Substitutions in a minibinder against a bacterial ubiquitin-like protein

The binder covers a mixed surface on its target, a bacterial ubiquitin-like domain-containing protein. One part is a patch of hydrophobic side chains, mostly on strands and bordered by arginines. The other is a loop stretch rich in aspartate and glutamate.

Target sequence: MPKVELFLQVEGRRRIDLIEIDADAPVREILKLAAIPEHIKEAGLVFEVDGERPLDHEARLCDAGVGHRHRVHVHRCHQVDVSLHFNDITEKMHFPPSATVERVKRRFVEKIRMSHVDATEHALQLCGTDDRPEPDNHIGAFVSGCCSLCFDLVPIKRVEG

Starting binder, 90 residues: MSVKEVLQKATEIFGNSITLMKPDVLEAKDDEEAAVHLKDIIGFLALSYYTARGDYDKAAEIIREAEKQESLEDTIEFMAEFLKEVEEEQ

In silico complex, binder last:
Amino acid sequence: MPKVELFLQVEGRRRIDLIEIDADAPVREILKLAAIPEHIKEAGLVFEVDGERPLDHEARLCDAGVGHRHRVHVHRCHQVDVSLHFNDITEKMHFPPSATVERVKRRFVEKIRMSHVDATEHALQLCGTDDRPEPDNHIGAFVSGCCSLCFDLVPIKRVEG
Amino acid sequence: MSVKEVLQKATEIFGNSITLMKPDVLEAKDDEEAAVHLKDIIGFLALSYYTARGDYDKAAEIIREAEKQESLEDTIEFMAEFLKEVEEEQ
């Protein structure tokens, strides 16, 4: 049976692990990998990037649509409570930990009715920091334990460089 | 090139996307620990950059090659080469 190589990102870590696994292995085999911390192995859920729900642990990877070079995320949270701020506006929204930063931004800008042009000129920044995560990162990389996260929507360019 | 110099270059190219990762490298107890954390940064940036451009094979190549670096000095040099390649594509 052929093996597939996946990009794995685990709860609370920006680190990317390359893992090899049989295409017909059940999803739960991902949780047995050395890259998975012990405290996550028992309660961890496996998501594909931007997946709304965790994958069925008993499903074979190939049957779940997980193939070569796919991105998977392991997290204990089913949902992350995301606080989003722009000027005087504060919204609280819910996303799976596998949601990308770009998806969170898109949902927020739609909710506050920001124009598409203005949206391209803004980025999400982690509250209390100047860290602006890359758009395709899983938000679960920034969350451990508490299932909550905070972003500010800020202008990308304040000083032309 | 130093750790600080390569991290500064990464910030110039990618913006503030690694602010929370820099302390792990800069405050590492020894070169081995610093190299591990620097490899994490390389992989993080490579995945973000290349998957956004649809080049998943290149992202995997960079991550795998970064893991092969045996010293902090080699890891810094590898990162510098990666950053130069990204900069030239922009």

All structures here are models, and each gain, loss or tie in binding is calculated rather than measured.

In the starting model, binder residues 16 to 21, a loop and the beginning of helix 2, lie along the target's acidic stretch near D131 and E134. Helix 3 reaches across to the target's R14 and I16, and helix 4 covers its F7 and L18. Each round makes substitutions in the parent, the best binder so far, and is judged against it.

Round 1 combines N16K in the loop with L20N in helix 2, and predicted binding is far weaker. The parent's N16 hydrogen-bonds to the backbone of target D130 and R132, while its L20 lies against target T129 and D131. The variant cannot be placed reliably, so its contacts are unknown and neither substitution can be singled out.

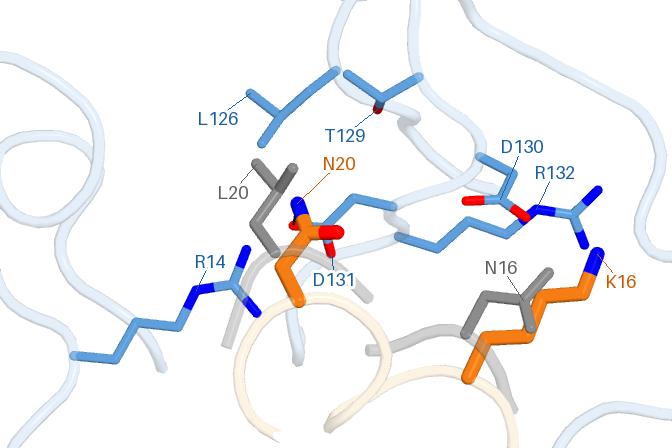
N16K and L20N near target T129, D130, D131 and R132, with old side chains gray, new ones orange and target residues blue. These views use one predicted model apiece and draw its polar contacts as dashes; only those that persist from model to model count as bonds in the text.

Round 2 pairs S17R in the loop with F44D in helix 3. The modelled interface deteriorates sharply. Binder S17 hydrogen-bonds to target R14 and E134, whereas the arginine finds no lasting partner. The aspartate forms a salt bridge with target R15, but gives up the ring's packing against target R14 and N137. The binder shifts, and its N16 and T19 lose hydrogen bonds. The new charge pair evidently cannot cover these losses.

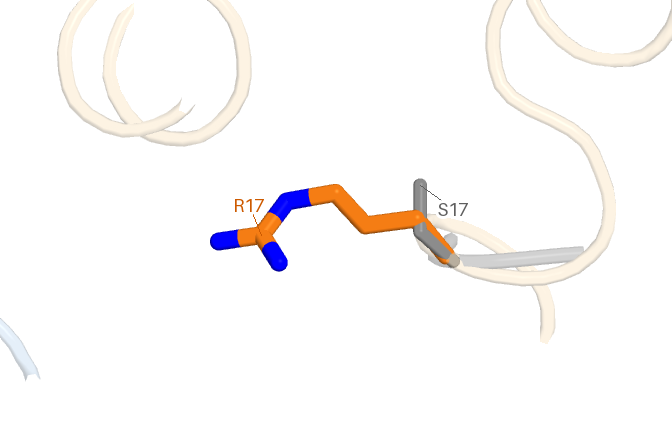
S17R with the parent superimposed on the variant's pose; no target residue is near enough to draw.

With T19V in helix 2 and T51S in helix 3, round 3 is superior by the score. Valine resembles threonine in shape but has no hydroxyl: the hydrogen bond to target D130 goes, while packing and a backbone hydrogen bond to target D131 remain. Serine keeps the threonine's hydrogen bond to target D136. These contacts do not explain the gain or assign it to either substitution. Both carry forward into the new parent.

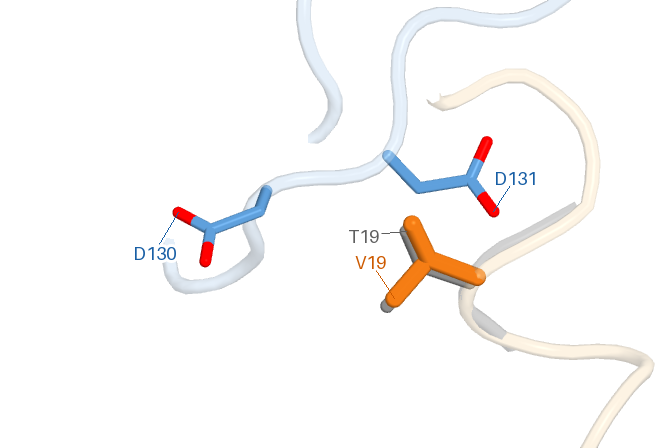
T19V beside target D130 and D131.

Round 4 makes the loop substitution I18R, and computed binding drops steeply. The isoleucine only grazes target R14 and D131, and the arginine holds no consistent contact. Binder L47 gains packing on target R71, but binder N16 and S17 lose hydrogen bonds to target D130, R132 and R14. Position 18 may therefore matter by shaping the loop for its neighbours.

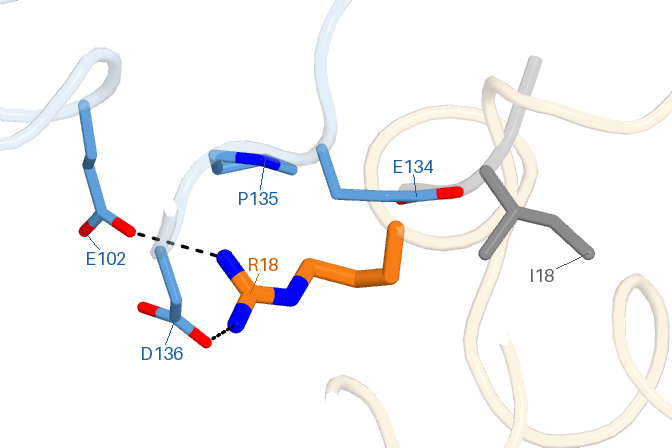
I18R with the parent superimposed on the variant's pose, showing target E102, E134, P135 and D136.

D40K in helix 3 and D57E in helix 4, together in round 5, are predicted to be very harmful. In the parent, these aspartates form salt bridges with target R15 and R69 respectively. Lysine would put a positive charge beside an arginine, while glutamate keeps the charge but lengthens its reach. Repulsion is a plausible cause, though the variant's placement is too uncertain to confirm it.

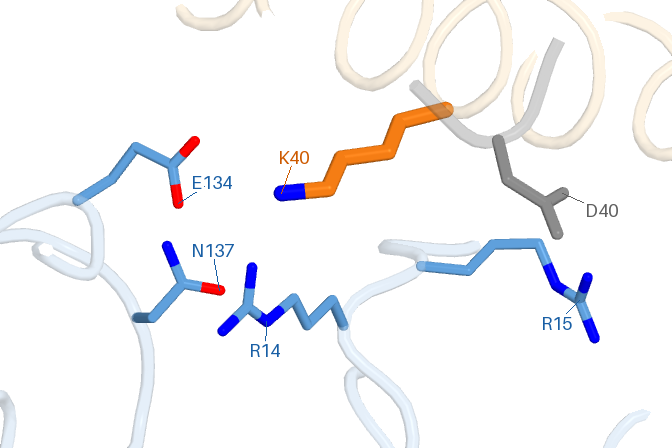
D40K with target R14, R15, E134 and N137.

Round 6, V19R in helix 2 with A60E in helix 4, is far inferior by the score. The parent's V19 rests on target D131, and its A60 fits against target F7, L18 and R69. Neither replacement keeps a stable contact, and the binder adopts a different pose. Long charged side chains probably fit poorly at one or both sites, despite the opposite charges nearby.

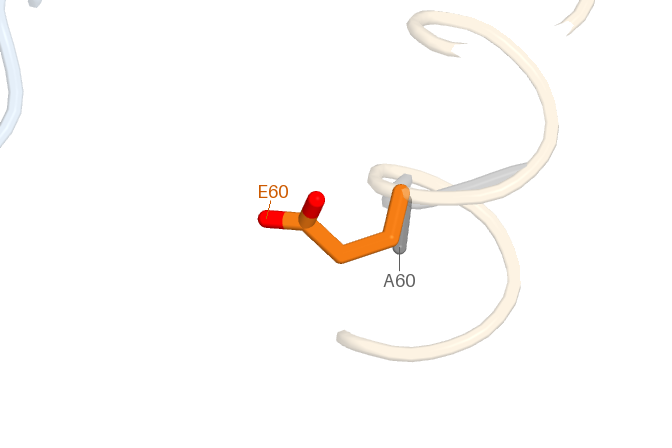
A60E with the parent superimposed on the variant's pose; no target residue lies within drawing range.

Round 7 tests L47W in helix 3, and predicted binding weakens greatly. The leucine packs against target F7 and I16. Tryptophan keeps those partners and also reaches target R71, D136 and N137. Touching more of the target is no benefit here, perhaps because the large ring crowds a site suited to leucine and presses on polar groups.

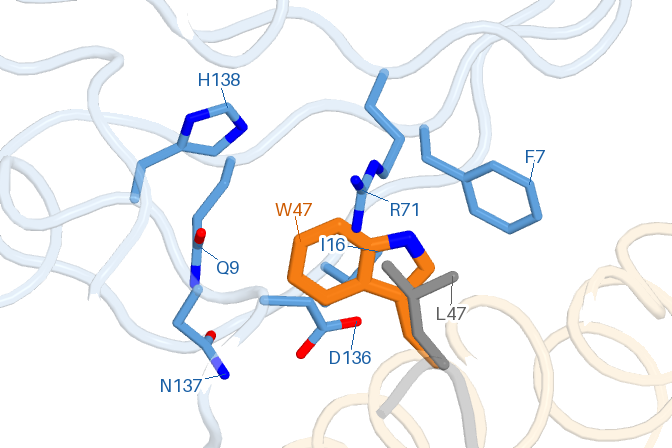
L47W among target F7, I16, R71, D136 and N137.

In round 8, S17Y in the loop and G43K in helix 3 send computed binding far down. Tyrosine lies against target E134 and P135 without the serine's hydrogen bonds. The glycine only brushes target I16, whereas lysine brings its charge close to target R15, which should repel it. Binder N16 and V19 also lose their hydrogen bonds to the acidic stretch. Either substitution could be responsible.

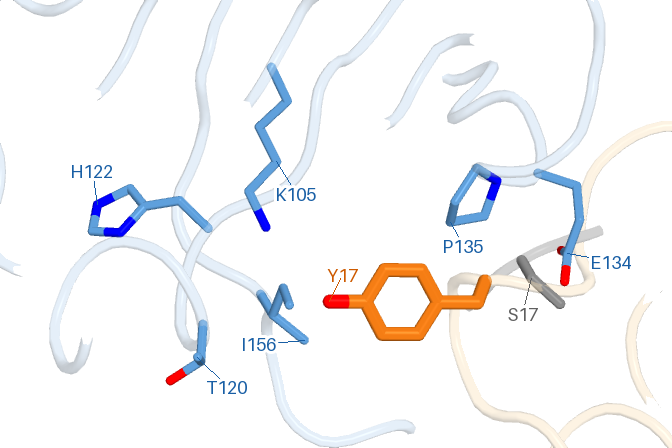
S17Y with the parent superimposed on the variant's pose, showing target H122, E134, P135 and their neighbours.

Round 9 makes D57Q alone in helix 4, and the modelled interface deteriorates severely. Neutral glutamine still touches target R69 but cannot form the aspartate's salt bridge. Elsewhere, binder E67 loses a salt bridge to target R15, and binder R64 is no longer close to the like charge of target R69. The result suggests that the negative charge at position 57 helps hold this helix in place.

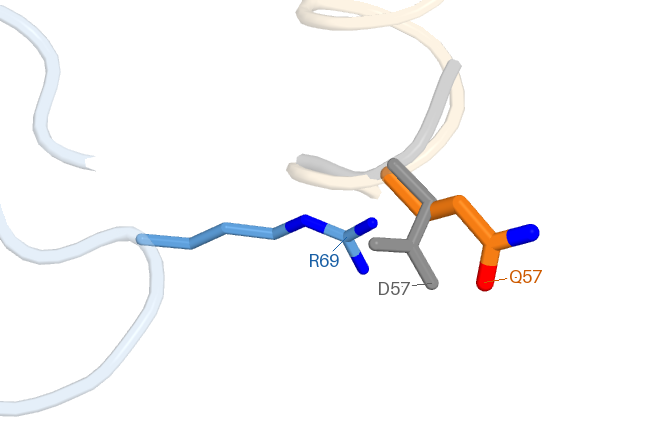
D57Q beside target R69.

For round 10, N16D in the loop with S51N in helix 3, predicted binding is weaker. Aspartate keeps the backbone pairing with target R132 and gains a salt bridge to target R158, but loses the hydrogen bond to target D130. Asparagine only skims target R71 and D136, without the serine's hydrogen bond, and binder Y56 comes off target F7. Again, an added salt bridge does not ensure a net gain.

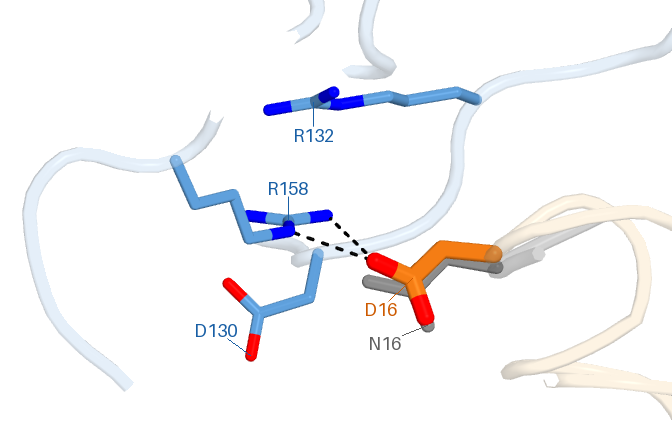
N16D with target D130, R132 and R158.

Round 11 makes F44Y in helix 3, and the modelled interface improves. The ring keeps its packing against target R14 and N137 and now meets E134 too. With its added hydroxyl, the residue hydrogen-bonds to target R14 and the backbone of E134. Binder V19 gains packing on target D130 and binder S48 a hydrogen bond to target E134, although binder N16 releases D130. Tyrosine seems to suit this site by supplying a polar group while preserving the ring. This variant becomes the parent.

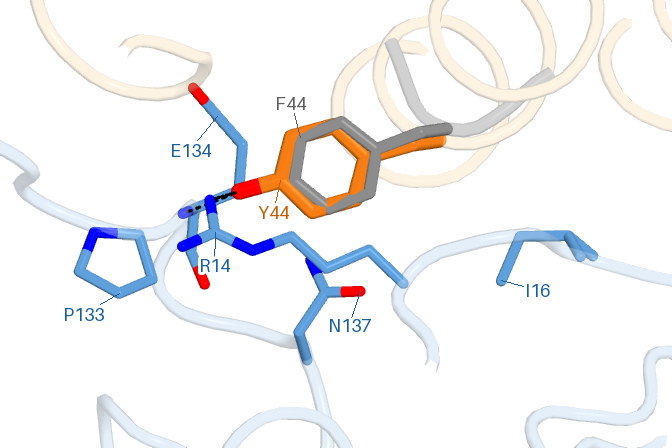
F44Y among target R14, I16, P133, E134 and N137.

F14H in helix 1, the substitution of round 12, is predicted to be harmless, with no clear gain. Both rings make only glancing contact with target E134, so their difference in polarity probably matters little to the interface. The parent keeps F14.

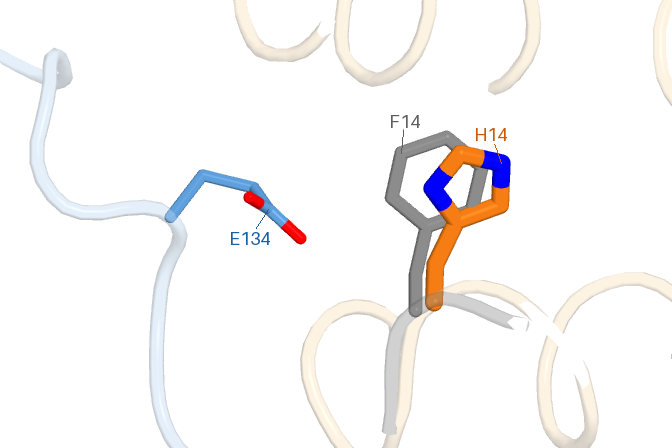
F14H near target E134.

Round 13 tries Y56A in helix 4, and computed binding stays about level. Alanine still touches target F7 and R69, as the tyrosine does, although binder S48 loses its hydrogen bond to target D136. The large ring appears dispensable here, but removing it brings no advantage and the parent keeps Y56.

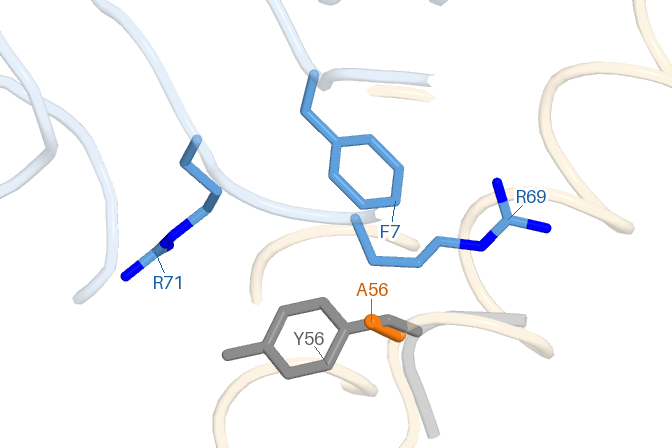
Y56A with target F7, R69 and R71.

Round 14 joins I18G in the loop to G43A in helix 3 and is much inferior by the score. Position 18 trades slight contact with target D131 for a backbone hydrogen bond to target R132. Alanine, like the glycine it replaces, just grazes target I16. Binder M21 and Y44 gain contacts, but binder S17 loses its backbone bond to target R14 and its packing on E134, and binder V19 leaves target D130. A more flexible, rearranged loop would agree with round 4, though G43A may contribute.

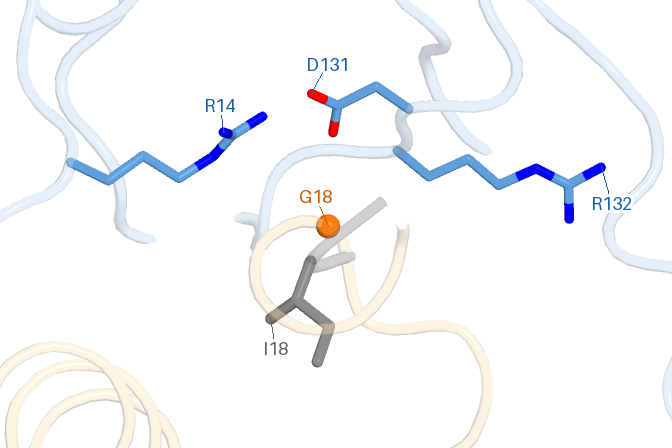
I18G with target R14, D131 and R132.

Computed binding goes down in round 15, with L20F in helix 2 and Y56D in helix 4. Phenylalanine still lies against target T129 and D131, but the backbone hydrogen bond to D131 disappears, as does that of binder V19. Aspartate touches target F7 and R69 without forming a salt bridge. Binder Y44 and S48 lose hydrogen bonds to target R14 and D136 respectively. The bulkier residue 20 may displace the backbone, or a charge may be unwelcome beside target F7.

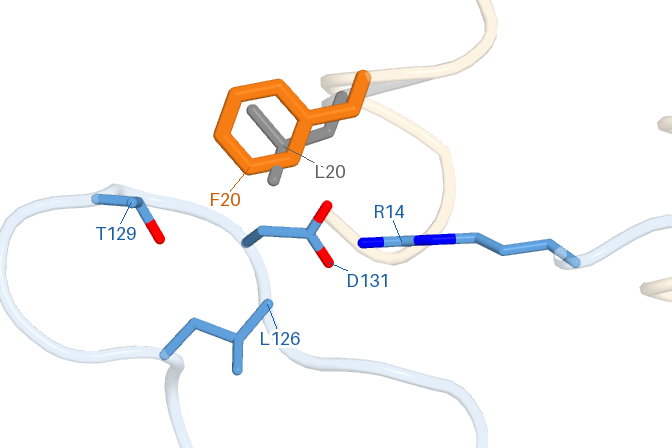
L20F with target R14, L126, T129 and D131.

Round 16 places Y44E and L47K in helix 3, and predicted binding is much weaker. Charged side chains replace both the tyrosine between target R14 and E134 and the leucine against target F7, I16 and R71. Lost packing is a likely cause, but the model settles on no trustworthy pose in which to check it.

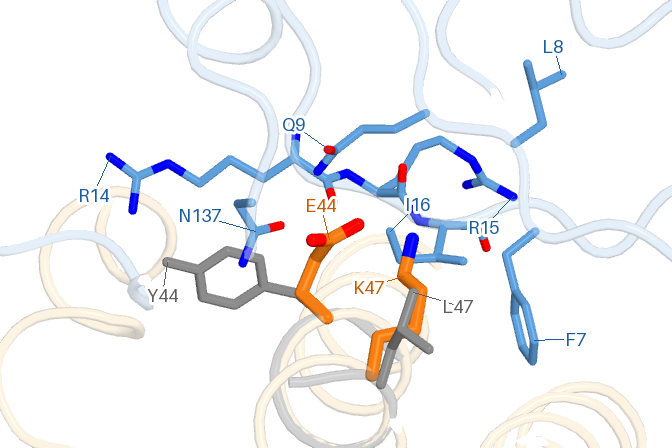
Y44E and L47K with the variant superimposed on the parent's pose, showing target F7, R14, R15, I16 and N137.

The best design overall is the round 11 variant, which carries T19V, F44Y and T51S. It is far superior to the start by the score, and its interface is modelled with confidence.

Final binder: MSVKEVLQKATEIFGNSIVLMKPDVLEAKDDEEAAVHLKDIIGYLALSYYSARGDYDKAAEIIREAEKQESLEDTIEFMAEFLKEVEEEQ

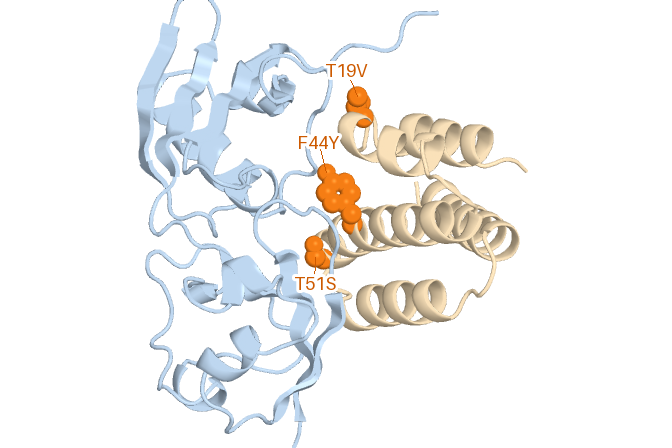
The final complex, with the target pale blue, the binder pale orange and side chains that differ from the start as orange spheres.

Against this target, the predictions favor a binder that covers the hydrophobic patch with modest nonpolar side chains. Binder L47, A59, A60 and I63 meet target F7, with I16 and L18 alongside, and leucine is much preferred to tryptophan at 47. Binder position 44 does best with tyrosine, which both packs and hydrogen-bonds between target R14 and E134. At the edge, the models favor aspartate at binder 57 facing target R69 and, less certainly, at 40 facing target R15. Binder positions 14 and 56 tolerate histidine and alanine respectively.

Along the acidic stretch, the predictions favor keeping binder N16, S17, I18, V19 and L20, a segment whose backbone hydrogen-bonds to target R14, D131 and R132, with binder S48 bonding to target E134 and D136. They argue against adding arginine or lysine to this segment simply because the target is acidic there, against lysine near target R15, and against new charges over the hydrophobic patch, although most of that evidence comes from paired substitutions.